# Side-chain changes in a minibinder for the chaperone NapD

The target was the chaperone NapD from Pasteurellaceae.

Target sequence: MLKKYTVTPMEQAQEWHVCGLVVQCNPQKIAKIKTALLSVPHTEIPAEDVAMGKLVVVMQSHDQHILLEQMEQARDIDGVITVSLVYHQQDDGNN

Starting binder sequence: SNLVENIVKLFIREQKGLMELGEKKRREELAKLADSLARLITTFGVDPDDFEKAFEKLLDMVPKGERKEAKKVVRRVRKVAKELQ

Here is the predicted structure of the unmutated complex.
Amino acid sequence: MLKKYTVTPMEQAQEWHVCGLVVQCNPQKIAKIKTALLSVPHTEIPAEDVAMGKLVVVMQSHDQHILLEQMEQARDIDGVITVSLVYHQQDDGNN
Amino acid sequence: SNLVENIVKLFIREQKGLMELGEKKRREELAKLADSLARLITTFGVDPDDFEKAFEKLLDMVPKGERKEAKKVVRRVRKVAKELQ
Repeated sequence: MLKKYTVTPMEQAQEWHVCGLVVQCNPQKIAKIKTALLSVPHTEIPAEDVAMGKLVVVMQSHDQHILLEQMEQARDIDGVITVSLVYHQQDDGNN
Repeated sequence: SNLVENIVKLFIREQKGLMELGEKKRREELAKLADSLARLITTFGVDPDDFEKAFEKLLDMVPKGERKEAKKVVRRVRKVAKELQ
């Protein structure tokens, strides 16, 4: 497998951030909200309660400022009521 | 249900990343993860006993050498969640 030396700094970064979120939303809009969330890079929805309008959302990035921005974008999605951080893991490879 | 199993699968995946840490840091991070998951399942109204049962059903997803520690984490999730509920 060949690698380019001009590949992004992400391959050399010592930090990788994983955030678990709970999104509470209008249940009638949940399908559109899921579509919008899944368009966000490195974002997945491993669990949901459709009837209650609750989603578990995982977001990842090498840069925590990107995660903060993505959480703010999630709060702005039509029908989203709250976005709450449940856990944050930082993988620095040494600790 | 699928909700509980999906939360267990998320736990197994997140725990896997922590197993590479040194023993002291791993214990700290696993305890934090357990407390976070207890709050997560409480928020979703998941019975802590059902969470543990689903984990036992999915135990084959955990490498054999990691199962003892994973079971300790799951017991902590159940204990803390029962205190929250």

Every structure and effect described here was computed from predictions of the binding interface, not measured.

1. The first trial made the change L3K in the binder's first helix, where the leucine only grazed the target's A47, E48 and D49. For binding to the target, L3K was predicted to be neutral. The lysine formed a salt bridge with D49, while binder R39 gained a hydrogen bond to the backbone of target V86 and binder T43 met target V22. An exposed salt bridge may barely repay the water it displaces. The starting design remained the template, the best design so far and the basis for the next change.

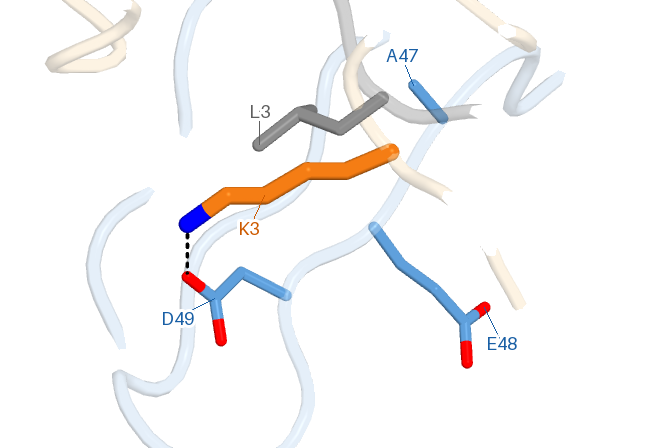
L3K beside target A47, E48 and D49, with the old side chain in gray, the new one in orange and target residues in blue. These views use one predicted model apiece and draw its polar contacts as dashes; the text counts only contacts that most of the models share.

2. S36T altered a serine in the second helix that lay against target V86 and hydrogen-bonded to its backbone. Modelled with the target, the variant seemed a far weaker binder and was dropped. It could not be placed reliably on NapD. Threonine keeps the hydroxyl, so its extra methyl group may have crowded a close approach to the target strand.

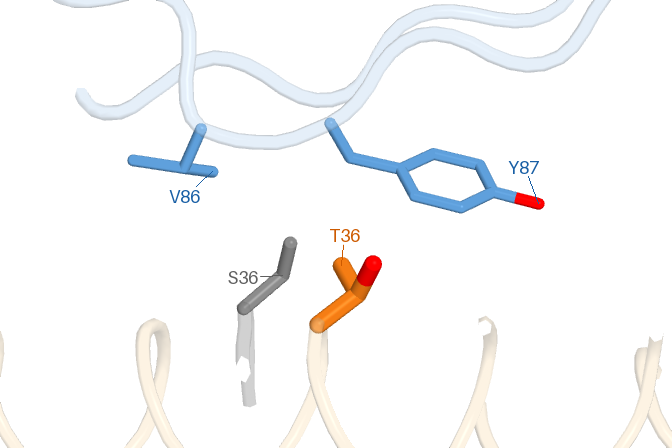
S36T with target V86 and Y87.

3. E14G removed a first-helix side chain that rested on target Y87. In silico, affinity declined steeply relative to the template, which was kept. No dependable complex emerged. Glycine probably cost both the contact with the ring and some helix stability.

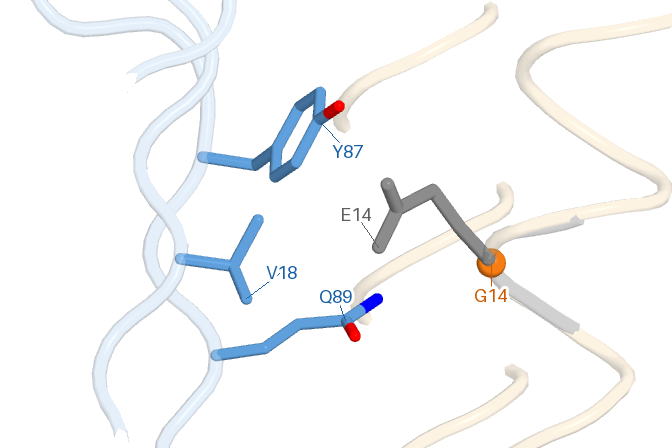
E14G overlaid on the template's pose, near target V18, Y87 and Q89.

4. R13N replaced the neighbouring arginine, which formed a salt bridge with target E44. With R13N, the binder was expected to bind much less tightly, so the arginine stayed. The variant's position on the target was uncertain. Short and uncharged, asparagine presumably could not stand in for that ion pair.

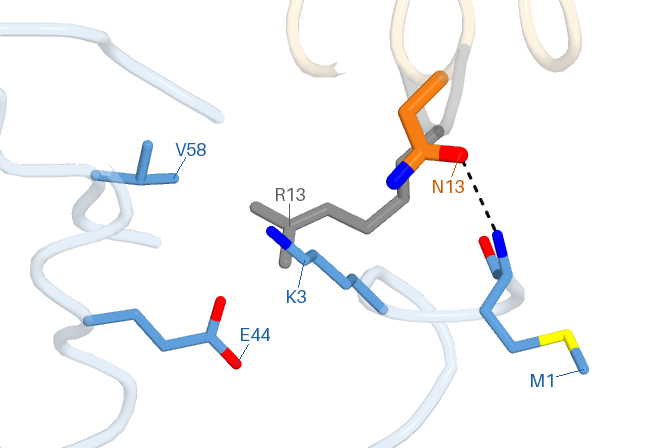
R13N among target M1, K3, E44 and V58.

5. T43M changed a second-helix residue whose backbone hydrogen-bonded to target K54. The variant's predicted affinity came out ahead, and it became the template. Methionine kept that bond and packed against target V22, and binder R39 gained a hydrogen bond to the backbone of target V86. Similar contacts had appeared without benefit in trial 1, so they do not fully explain the gain. Methionine may have filled the space better, and it generally suits a helix better than threonine.

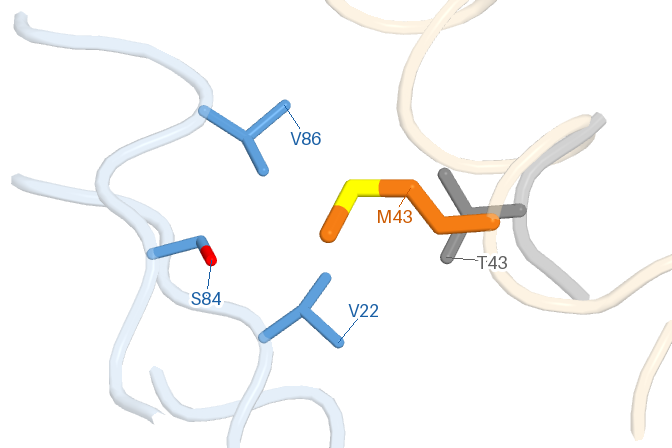
T43M with target V22, S84 and V86.

6. L10I reshaped a first-helix leucine that sat against target P46 and V58. The change was computed to be highly unfavorable for binding and was discarded. The model gave no trustworthy arrangement of the two chains. Isoleucine matches leucine in size but branches closer to the backbone, which suggests that shape mattered here.

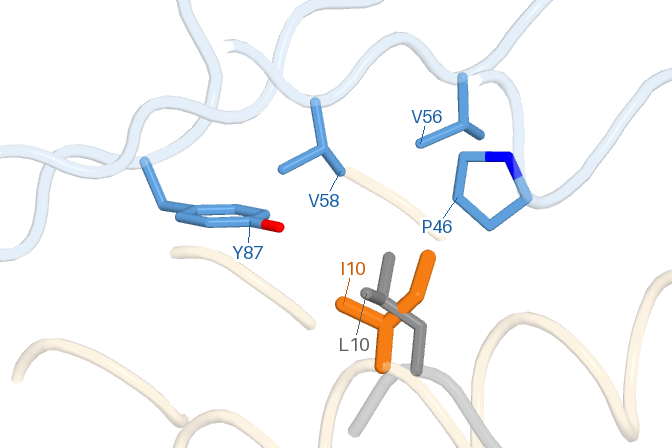
L10I with target P46, V56, V58 and Y87.

7. L37F put an aromatic ring on the second helix, where leucine had made no consistent contact with NapD. For binding, the change was predicted to be strongly beneficial, and it joined T43M in the template. The phenylalanine packed against target Y87. The larger side chain probably spanned a gap that leucine could not, burying more of the tyrosine.

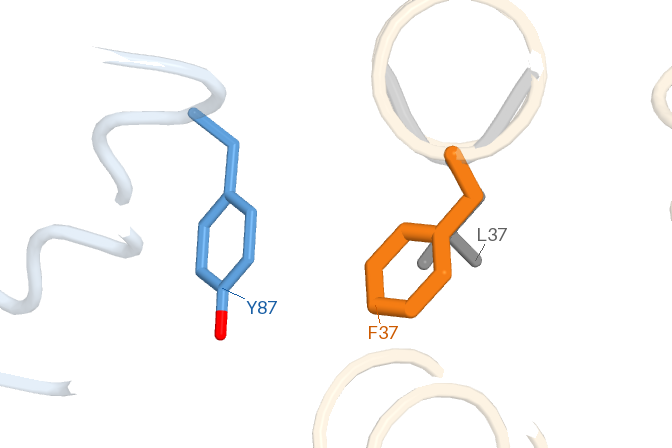
L37F beside target Y87.

8. L10I was tried on the template that now carried F37, again replacing the leucine that touched target P46 and V58. In the modelled complex, it looked like a much weaker binder, and L10 was retained. This time the contacts could be read: isoleucine touched target P46, V56 and Y87, but not V58. Binder L18 gained target Q89, while binder L3 lost target E48 and binder L40 lost target V56. The different branching appeared to disturb packing beyond its own site.

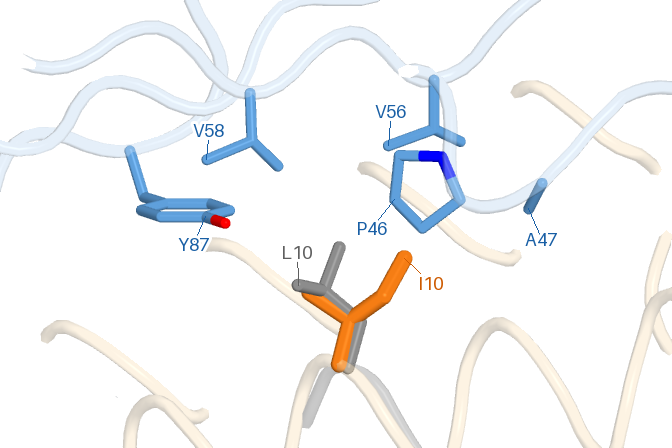
L10I among target P46, A47, V56, V58 and Y87.

9. G17R added a long side chain to the first helix, at a glycine with no lasting target contact. Computed affinity improved over the template, and the change was carried forward. The arginine lay against target V18, and the backbone of binder E14 gained a hydrogen bond to target Q89. No salt bridge appeared, so added packing and a steadier helix were likelier causes than charge.

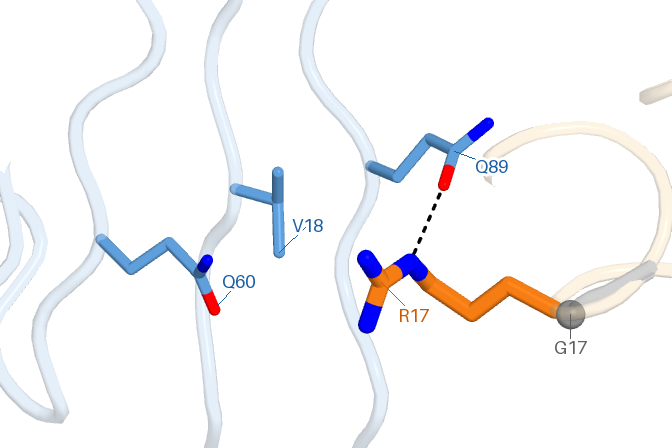
G17R with target V18, Q60 and Q89.

10. N6D placed a negative charge on a first-helix residue that touched target A47. The binder was expected to bind about as tightly as before, and the template stood. Aspartate kept the A47 contact, probably because it is so close to asparagine in size and shape.

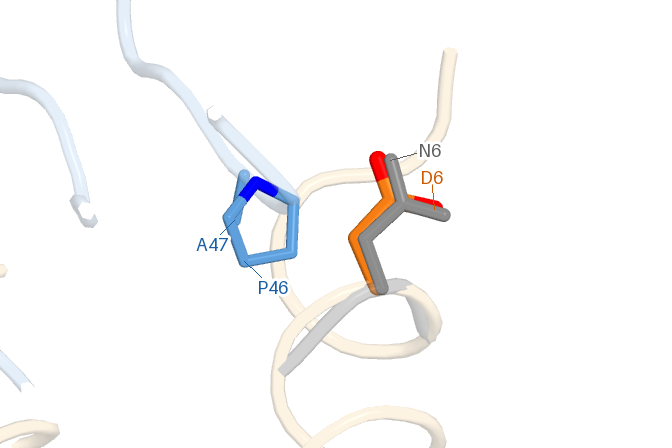
N6D beside target P46 and A47.

11. L21S shortened a binder loop residue that only brushed target N95. Set against the template, predicted affinity came out even, and the change was not adopted. Serine made no persistent contact with the target. The leucine had apparently contributed little at this edge of the interface.

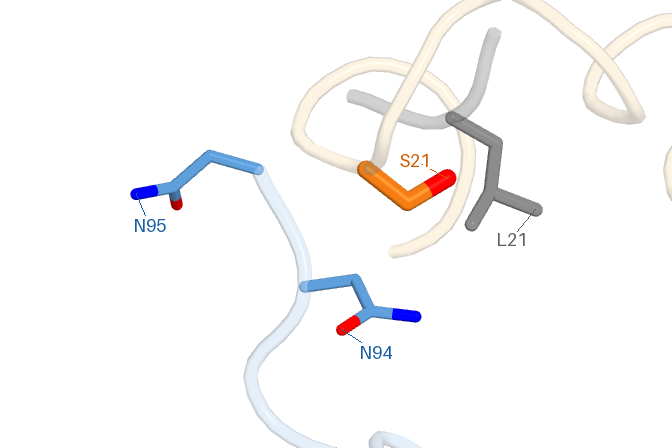
L21S near target N94 and N95.

12. R17M exchanged the arginine resting on target V18 for an uncharged side chain. It was modelled as neutral for binding, so R17 remained. Methionine leaned on target Q89 instead. This supported the idea that position 17 benefited from a long, helix-friendly residue, with no particular need for a charge or a fixed partner.

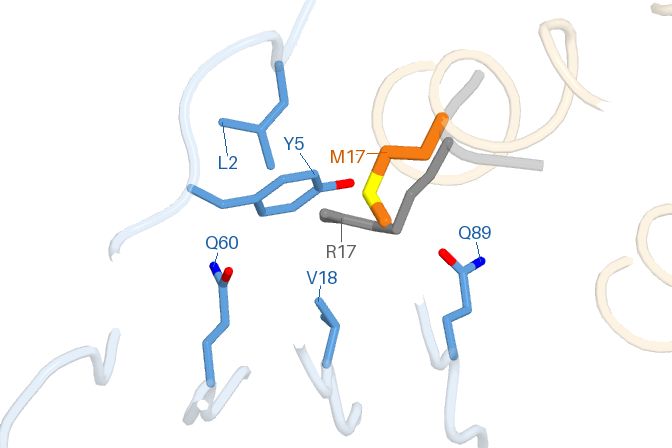
R17M among target L2, Y5, V18, Q60 and Q89.

13. F44V cut back a second-helix ring that touched target V22, D49, K54, L55 and V56. Its predicted effect on binding was neutral, leaving the template unchanged. Valine reached only V22, while binder L3 picked up target A47 and binder R17 lost target V18. The contacts do not explain why so much packing could be shed, though the one with V22 may have been the part that mattered.

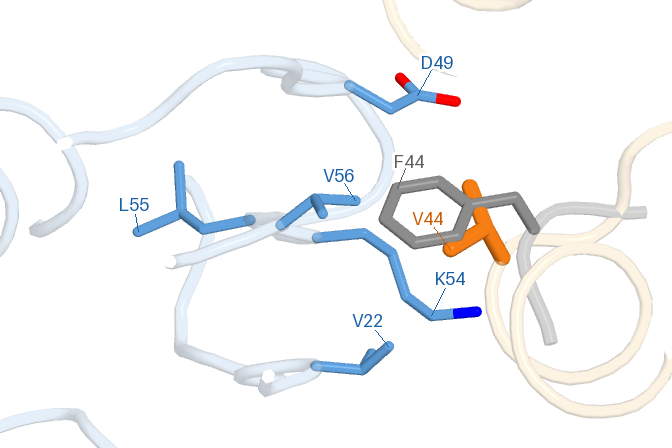
F44V with target V22, D49, K54, L55 and V56.

14. L40E introduced a carboxylate into the second helix, where leucine lay against target V56 and V86. Modelled with NapD, the variant appeared to bind far more weakly and was set aside. No convincing bound arrangement was found. Burying a charge against these valines would probably strip away its water without offering a polar partner.

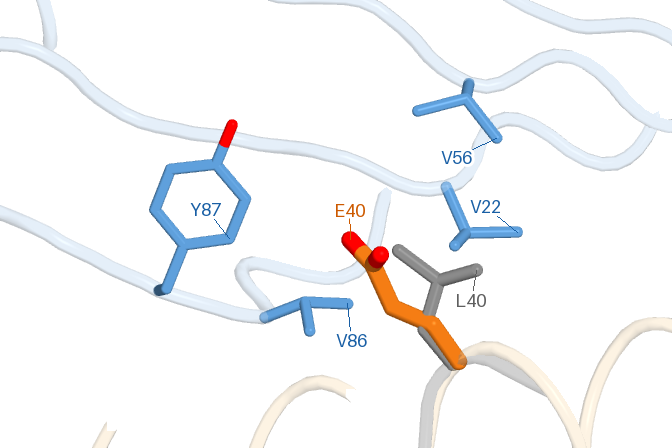
L40E overlaid on the template's pose, near target V22, V56, V86 and Y87.

15. F44Y added a hydroxyl to the binder ring that contacted target V22, D49, K54, L55 and V56. In silico, affinity fell well below that of the template, and F44 stayed. Tyrosine packed against V22, K54 and V56 and hydrogen-bonded to the backbone of L55 and V56. Those contacts alone do not account for so large a loss. Since valine was tolerated, the likely cost lay in accommodating a longer side chain with a polar tip, which the new bonds did not repay.

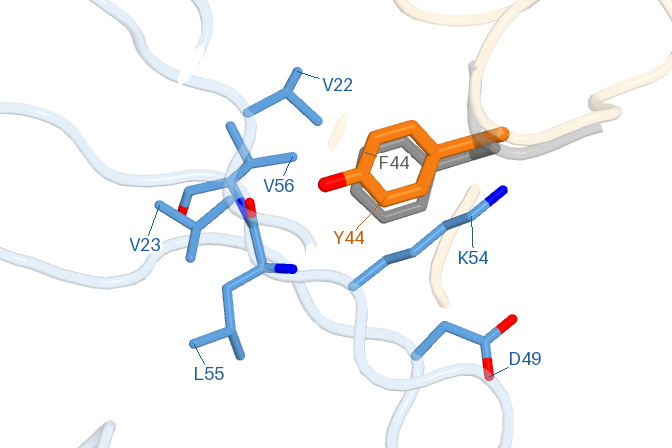
F44Y with target V22, V23, D49, K54, L55 and V56.

16. F44I swapped the same phenylalanine, with its contacts to target V22, D49 and K54 through V56, for a branched aliphatic residue. With F44I, the binder was expected to bind about as tightly, and the template was kept. Isoleucine touched target V22, K54 and V56, while binder L3 gained target D49 and binder M43 gained target S84. Together, the variants at position 44 suggested that a nonpolar side chain mattered more than an aromatic one.

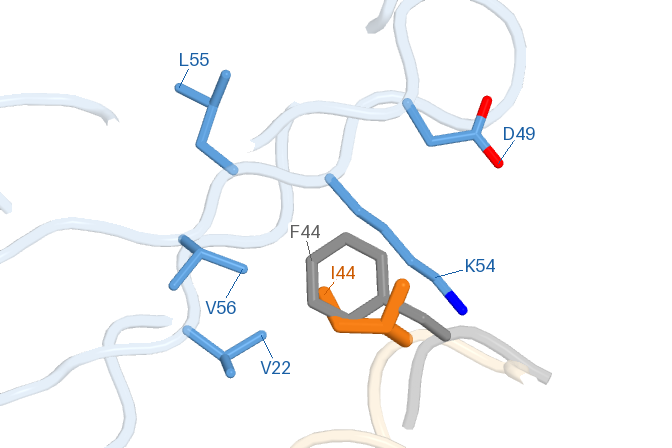
F44I with target V22, D49, K54, L55 and V56.

The best design overall was G17R/L37F/T43M. It was predicted to bind far better than the starting design, and its interface was modelled with confidence.

Final binder sequence: SNLVENIVKLFIREQKRLMELGEKKRREELAKLADSFARLITMFGVDPDDFEKAFEKLLDMVPKGERKEAKKVVRRVRKVAKELQ

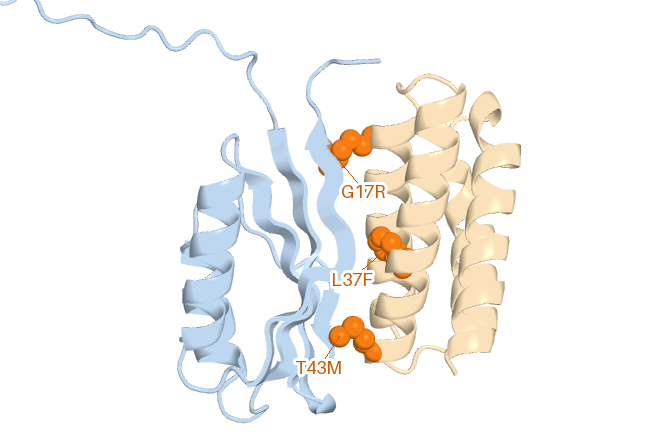
The whole final complex, with the target in pale blue, the binder in pale orange and the side chains of G17R/L37F/T43M as orange spheres.

For this target, the predictions favored a binder that laid nonpolar side chains from two helices across NapD's strands. Binder L10 sat on target P46 and V58, binder L40 on target V56 and V86, binder F37 on target Y87, and binder M43 on target V22. Position 44, also beside V22, accepted phenylalanine, isoleucine or valine. Around this core, the models favored keeping the binder's R13 for its salt bridge to target E44, its E14 for packing and hydrogen bonding with target Y87, and its small S36 for the bond to the backbone of target V86. At binder position 17, a long residue such as arginine or methionine was preferred to glycine.

The changes tried at binder positions 3, 6 and 21 made little predicted difference. The models argued against branching next to the backbone at positions 10 and 36, shortening the side chains at 13 and 14, placing a negative charge at 40, and adding a hydroxyl to the ring at 44, even though that hydroxyl formed new hydrogen bonds.